The target was a rhodanese-related sulfurtransferase from Deinococcus.

Target sequence: MTDPASSPAAWPFGPDVTIVDIRAQELRFREPLEKLLANPVVPMSLERIEKKNHGLSGRVVVVCEVGLRSNVAAMYLRADGLDAEHLPGGARALRRDSLT

Starting antibody Fv, numbered sequentially along each chain: VH: DVQLQESGPSLVKPSQTLSLTCSVTGDSLGFYFWSWIRKFPGNRLEYMGYVLYSGSTGYNPSLKSRISITRDTSKNQYYLDLNSVTTEDTATYYCANGELAYWGQGTLVTVSA VL: DIVLTQSPATLSVTPGNSVSLSCRASQSVSRYLHWYQQKSHESPRLLIKYASERLSGIPSRFRGRGRGTRFRLSINSVETEDFGMYFCQQDYSLFPTFGGGTKLEIK

Nothing here was measured; every structure and outcome is a computed prediction.

## Design 1

VH Glu99Asn changed a CDR-H3 residue resting against the target's Leu68. Predicted target engagement improved, and this design became the parent, the basis for subsequent edits. Asparagine kept the contact, and a neutral amide may suit that hydrophobic neighbor better than a charge.

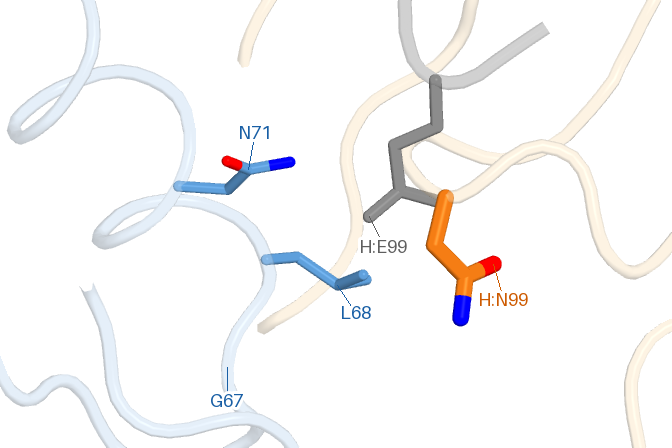
VH Glu99Asn near Leu68 and Asn71, with the old side chain gray, the new one orange and target residues blue. Here and below, any dashes link polar atoms that lie close in one sampled model; the text follows the consensus of the predictions, so the two can differ.

## Design 2

VH Phe31Tyr altered a ring contacting target Leu27, Glu65 and Val66, while VL Tyr50Gly removed one that hydrogen-bonded to target His86 and lay against Pro88. The computed verdict was strongly unfavorable. No reliable binding pose emerged, and either edit could have been responsible.

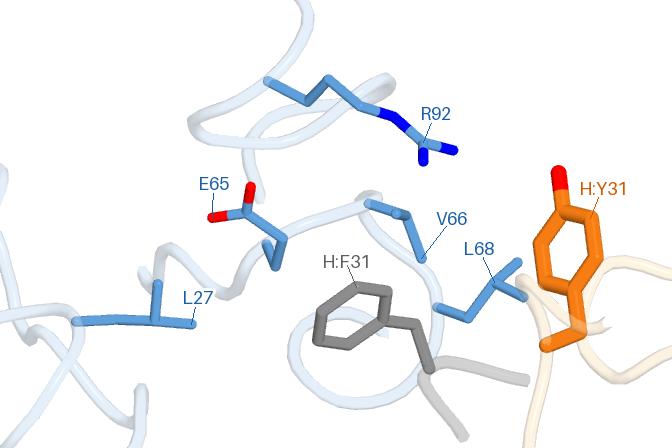
VH Phe31Tyr, overlaid on the parent's pose, near target Leu27, Glu65 and Val66.

## Design 3

VL Tyr92His replaced a CDR-L3 residue that lay along target Arg78 and hydrogen-bonded to it through the backbone. The edit sharply decreased predicted affinity, and the pose became uncertain. Histidine retains the backbone, so the larger ring probably mattered, as aromatics stack well with arginine.

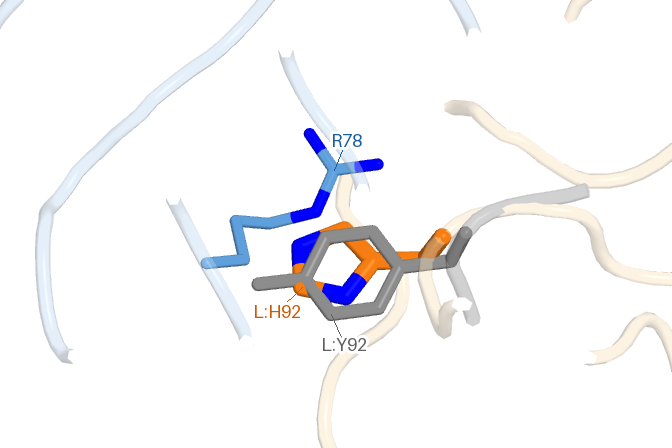
VL Tyr92His beside target Arg78.

## Design 4

VL Asp91Leu replaced a hydrogen-bond partner of target Asn71. Modelled engagement fell far below the parent's, with no dependable pose. Leucine's side chain cannot hydrogen-bond and probably left the target's amide unsatisfied.

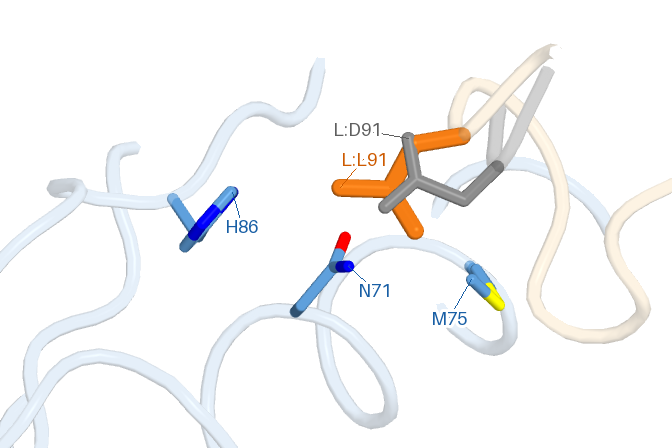
VL Asp91Leu, overlaid on the parent's pose, near target Asn71 and Met75.

## Design 5

VH Tyr32Gly removed a ring touching target Leu68, and VH Leu52Tyr enlarged a residue grazing target Leu46 and Glu50. The prediction was strongly unfavorable, and the binder could not be placed reliably. A cavity at the first position or crowding at the second could explain this.

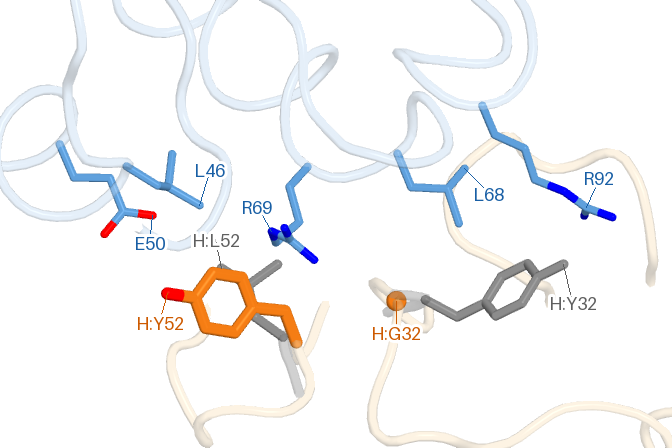
VH Tyr32Gly and Leu52Tyr among target Leu46, Glu50, Leu68 and Arg69.

## Design 6

VH Phe31Leu shrank the CDR-H1 residue contacting target Leu27, Glu65 and Val66. Introducing it greatly lowered predicted affinity. Leucine lost those contacts and only brushed target Arg69, suggesting that hydrophobicity could not substitute for the ring's shape.

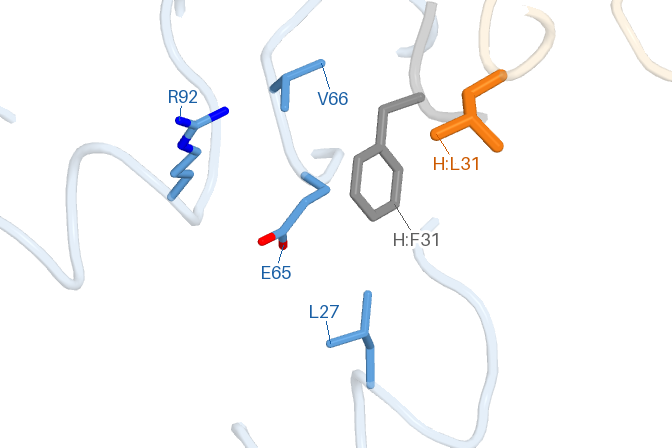
VH Phe31Leu near target Leu27, Glu65 and Val66.

## Design 7

VH Tyr32Phe removed a hydroxyl from the ring beside target Leu68, and VL Tyr50Arg replaced the ring against target His86 and Pro88. Predicted engagement was much reduced, leaving no trustworthy pose. Flexible, charged arginine seemed the more disruptive substitution, although neither edit was tried alone.

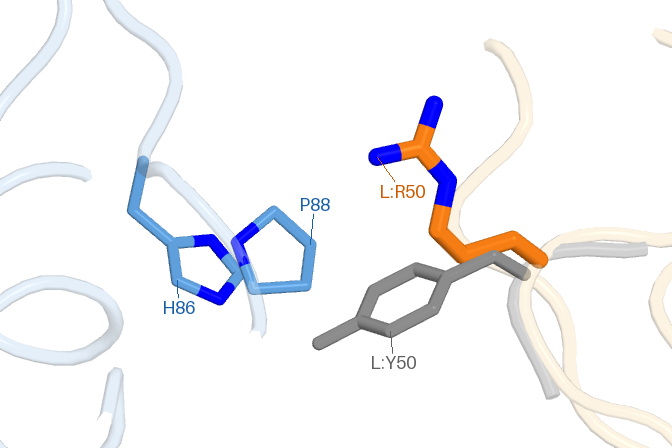
VL Tyr50Arg, overlaid on the parent's pose, beside target His86 and Pro88.

## Design 8

VH Ser28Pro, at a position without steady target contact, accompanied VH Phe31Tyr, beside target Leu27, Glu65 and Val66, and VL Tyr92Arg, against target Arg78. The computed call was heavily unfavorable, and the pose was unresolved. Loop stiffening, an added hydroxyl and charge repulsion were all possible causes.

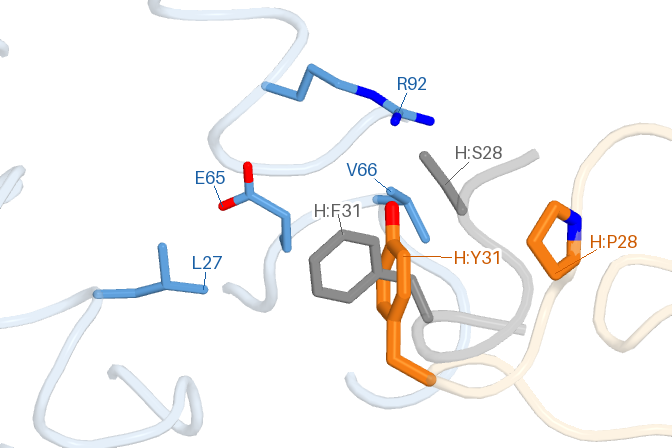
VH Ser28Pro and Phe31Tyr, overlaid on the parent's pose, near target Leu27, Glu65 and Val66.

## Design 9

VH Tyr50Phe removed a hydroxyl at a position hydrogen-bonded to target Tyr76. VL Tyr32Gly removed a ring that contacted target Glu85 and His86, hydrogen-bonding to the latter's backbone and side chain. Together they greatly decreased predicted affinity. No convincing pose remained, plausibly because both chains lost polar anchors.

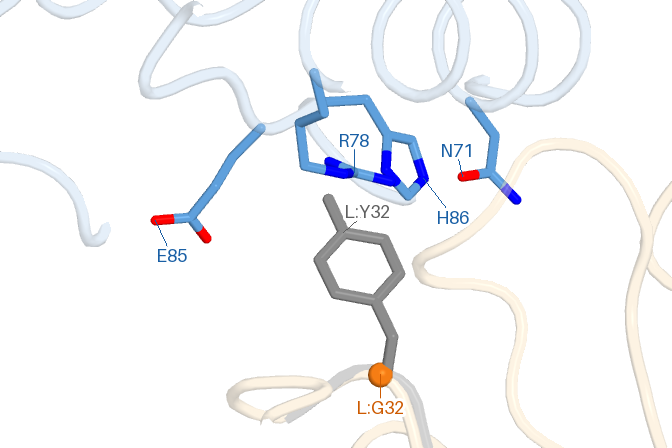
VL Tyr32Gly, overlaid on the parent's pose, near target Arg78, Glu85 and His86.

## Design 10

VH Gly98Tyr added a ring where glycine grazed target Leu68, and VL Phe95Leu changed a residue with no stable target contact. Modelled engagement improved, and both edits entered the parent. The tyrosine settled against Leu68, VL Leu95 stayed out of contact, and VL Tyr32 gained packing with target Arg78. Either direct packing or an adjustment of CDR-L3 could have helped.

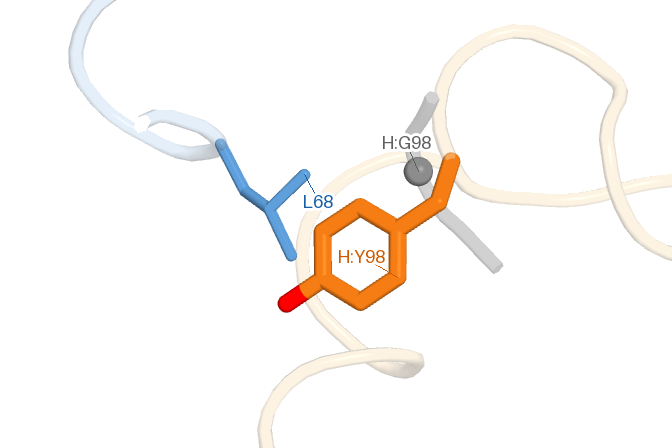
VH Gly98Tyr beside target Leu68.

## Design 11

VL Leu94Phe enlarged a residue nestled against Met75, Tyr76 and Ala79 on a target helix. The predicted effect was strongly unfavorable, with no reliable pose. The rigid ring was probably too bulky for a patch that fitted leucine.

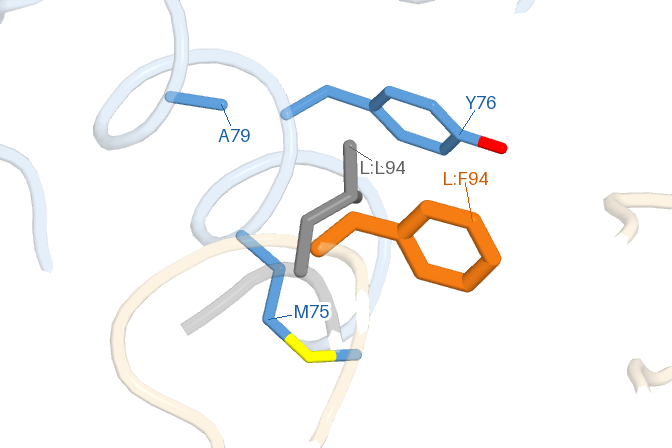
VL Leu94Phe against target Met75, Tyr76 and Ala79.

## Design 12

VH Tyr32Phe returned, its tyrosine now touching target Leu46, alongside VL Pro96Leu, which had no steady contact. The pair increased predicted affinity and was carried forward. Phenylalanine contacted target Leu46, Leu68, Arg69 and Val72; VL Leu96 grazed Met75, while VL Leu94 lost Ala79. Shedding the hydroxyl may have let the ring settle into this largely nonpolar patch, though neither edit was isolated. The result also pointed suspicion at VL Tyr50Arg in design 7.

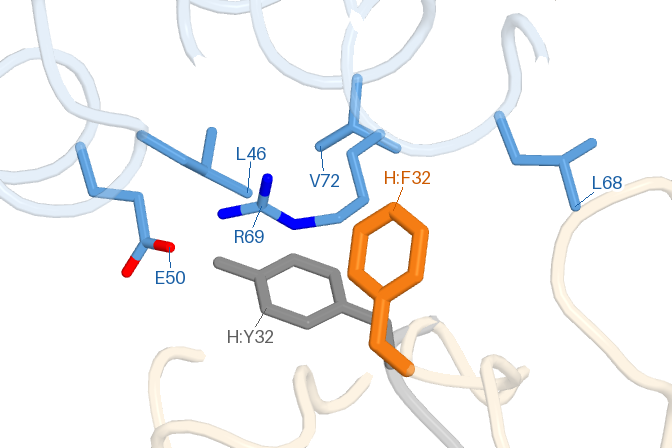
VH Tyr32Phe among target Leu46, Leu68, Arg69 and Val72.

## Design 13

VH Tyr98Gly took back the ring, which now touched target Leu68 and Met75. Predicted engagement was comparable, and the parent was retained. Glycine made no lasting contact, and VL Tyr50 lost a hydrogen bond to target Asn71. These interactions apparently added little, casting doubt on the ring's contribution in design 10.

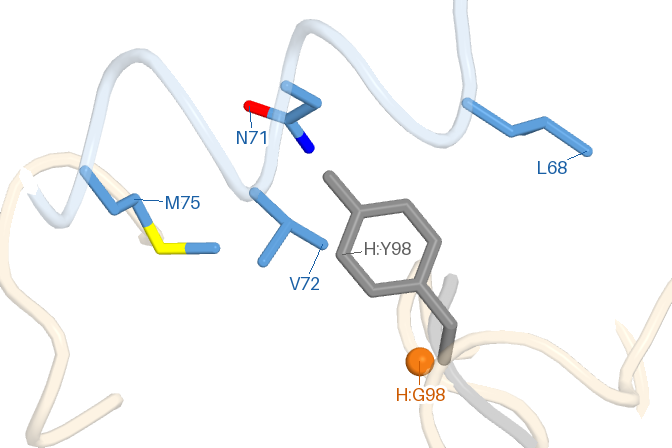
VH Tyr98Gly near target Leu68, Asn71 and Met75.

## Design 14

VH Ser54Asn and VL Asp91Glu lengthened the hydrogen-bond partners of target Glu50 and Asn71, respectively. The computed call was unfavorable. Both bonds survived, VL Glu91 reached target Met75, and VL Arg67 gained a salt bridge with Glu85. However, VH Tyr50 and VH Ser56 lost hydrogen bonds to target Tyr76 and Glu50, and VH Phe32 lost Val72. The longer side chains may have displaced the VH loops.

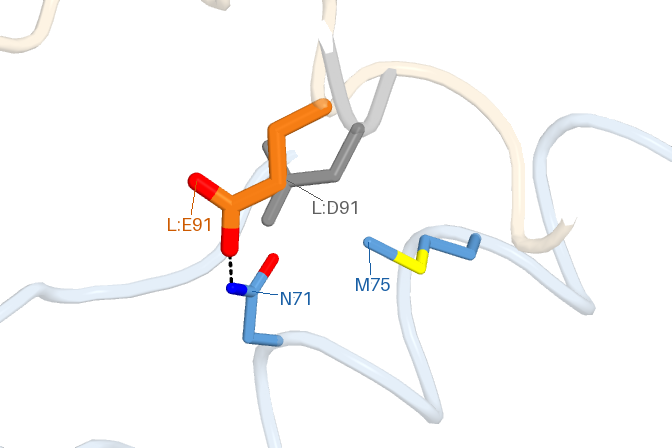
VL Asp91Glu near target Asn71 and Met75.

## Design 15

VL Tyr92Arg replaced the ring on target Arg78, and VL Ser93Asn changed a residue skimming target Met75. Predicted affinity dropped steeply. Arginine kept the backbone hydrogen bond and packing and formed a salt bridge with target Glu85, but brought positive charge close to Arg78. The asparagine still only skimmed Met75. Repulsion and lost aromatic stacking probably outweighed the added contacts, although the asparagine could have contributed.

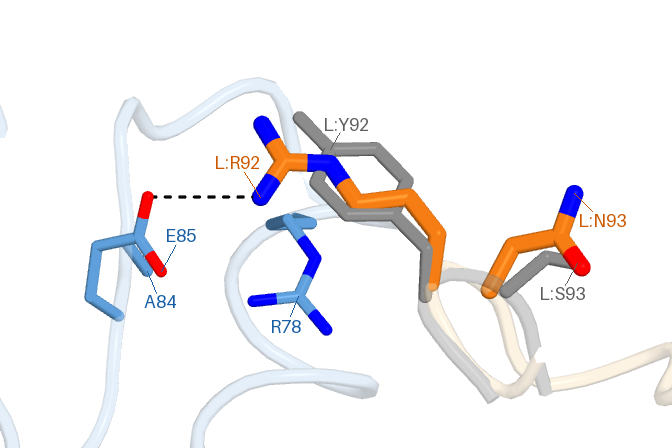
VL Tyr92Arg and Ser93Asn near target Arg78 and Glu85.

## Design 16

VH Tyr98Gly again removed the ring on target Leu68 and Met75, now with VH Trp34Phe and VL Leu55Glu, both at positions lacking steady contact. Modelled engagement improved, and all three edits joined the parent. None of the new residues held a target contact, and VL Tyr50 again lost its bond to Asn71, so contacts did not explain the gain. Since the glycine alone had been neutral, one or both other edits probably helped indirectly.

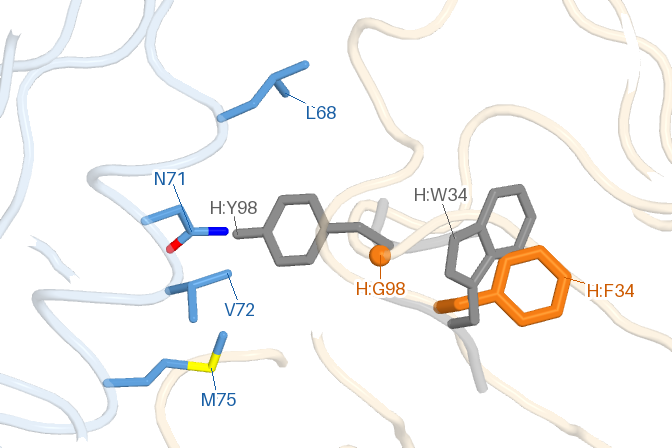
VH Trp34Phe and Tyr98Gly near target Leu68, Asn71, Val72 and Met75.

## Design 17

VH Phe32Leu replaced the ring on target Leu68, Arg69 and Val72; VH Ser54Gly removed a hydrogen-bond partner of Glu50; and VH Asn99Val changed another contact with Leu68. The combination was predicted to be unfavorable. Leucine retained only Arg69, glycine lost the bond, and valine barely reached Leu68. VH Phe33 and VH Leu52 also lost target Met75 and Glu50, respectively, though VL Asp91 gained Met75. The cost probably came from a generally thinner VH interface.

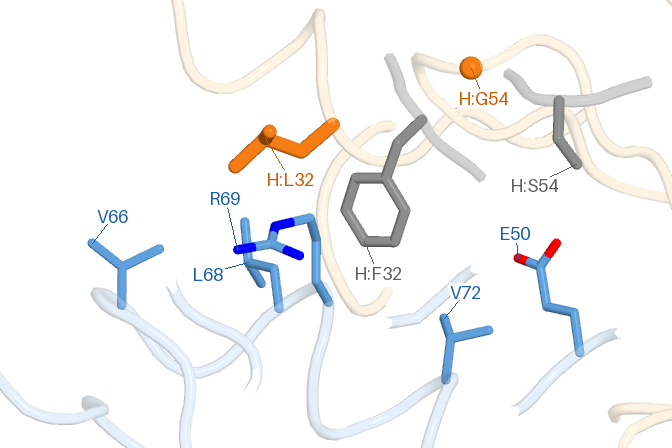
VH Phe32Leu and Ser54Gly near target Glu50, Leu68, Arg69 and Val72.

## Design 18

VL Tyr50Trp enlarged the ring on target His86 and Pro88, and VL Leu94Val shortened the residue on target Met75 and Tyr76. These edits greatly decreased predicted affinity. Tryptophan kept the packing but lost the His86 hydrogen bond, while valine no longer reached Tyr76. Target Met75 traded contact with VH Phe33 for VL Asp91. Either edit could have loosened the fit.

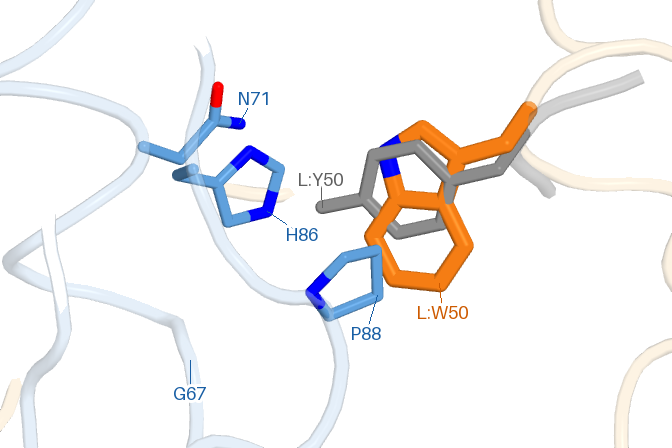
VL Tyr50Trp near target His86 and Pro88.

## What the predictions favor

Design 16 was the best overall, with a confidently modelled interface and far better predicted binding than the start. It carried VH Tyr32Phe, Trp34Phe and Glu99Asn, and VL Leu55Glu, Phe95Leu and Pro96Leu.

Final sequence: VH: DVQLQESGPSLVKPSQTLSLTCSVTGDSLGFFFFSWIRKFPGNRLEYMGYVLYSGSTGYNPSLKSRISITRDTSKNQYYLDLNSVTTEDTATYYCANGNLAYWGQGTLVTVSA VL: DIVLTQSPATLSVTPGNSVSLSCRASQSVSRYLHWYQQKSHESPRLLIKYASERESGIPSRFRGRGRGTRFRLSINSVETEDFGMYFCQQDYSLLLTFGGGTKLEIK

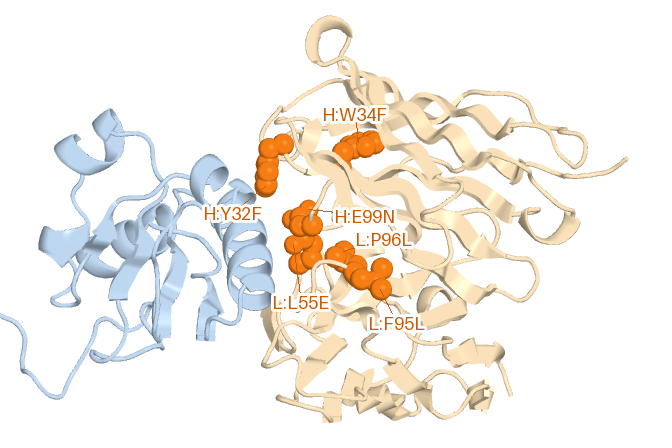
The final complex, with the target pale blue, the binder pale orange and side chains differing from the start as orange spheres.

Along the target's helix from Leu68 to Ala79, the predictions favored closely fitted side chains: VH Phe32 on Leu68, Arg69 and Val72, VH Phe33 on Val72 and Met75, and VL Leu94 on Met75 and Tyr76. VH Leu52 added packing on Val72, Tyr76 and Glu50, and neutral VH Asn99 suited Leu68 better than glutamate.

The target's polar groups appeared to want short partners or tyrosines. VL Asp91 bonded to Asn71, VH Ser54 and Ser56 to Glu50, and VH Tyr50 to Tyr76. VL Tyr32 and Tyr50 both packed against and bonded to His86, while VL Tyr92 covered Arg78. Support for several of these came only from contacts or combined edits.

The predictions argued against enlarging VL Leu94, making VL Asp91 hydrophobic, or replacing VL Tyr92, including with a positive charge beside Arg78. Shrinking VH Phe31 was also costly, although it was not among the final contacts. Extra contacts did not guarantee improvement, and positions outside the interface remained worth exploring.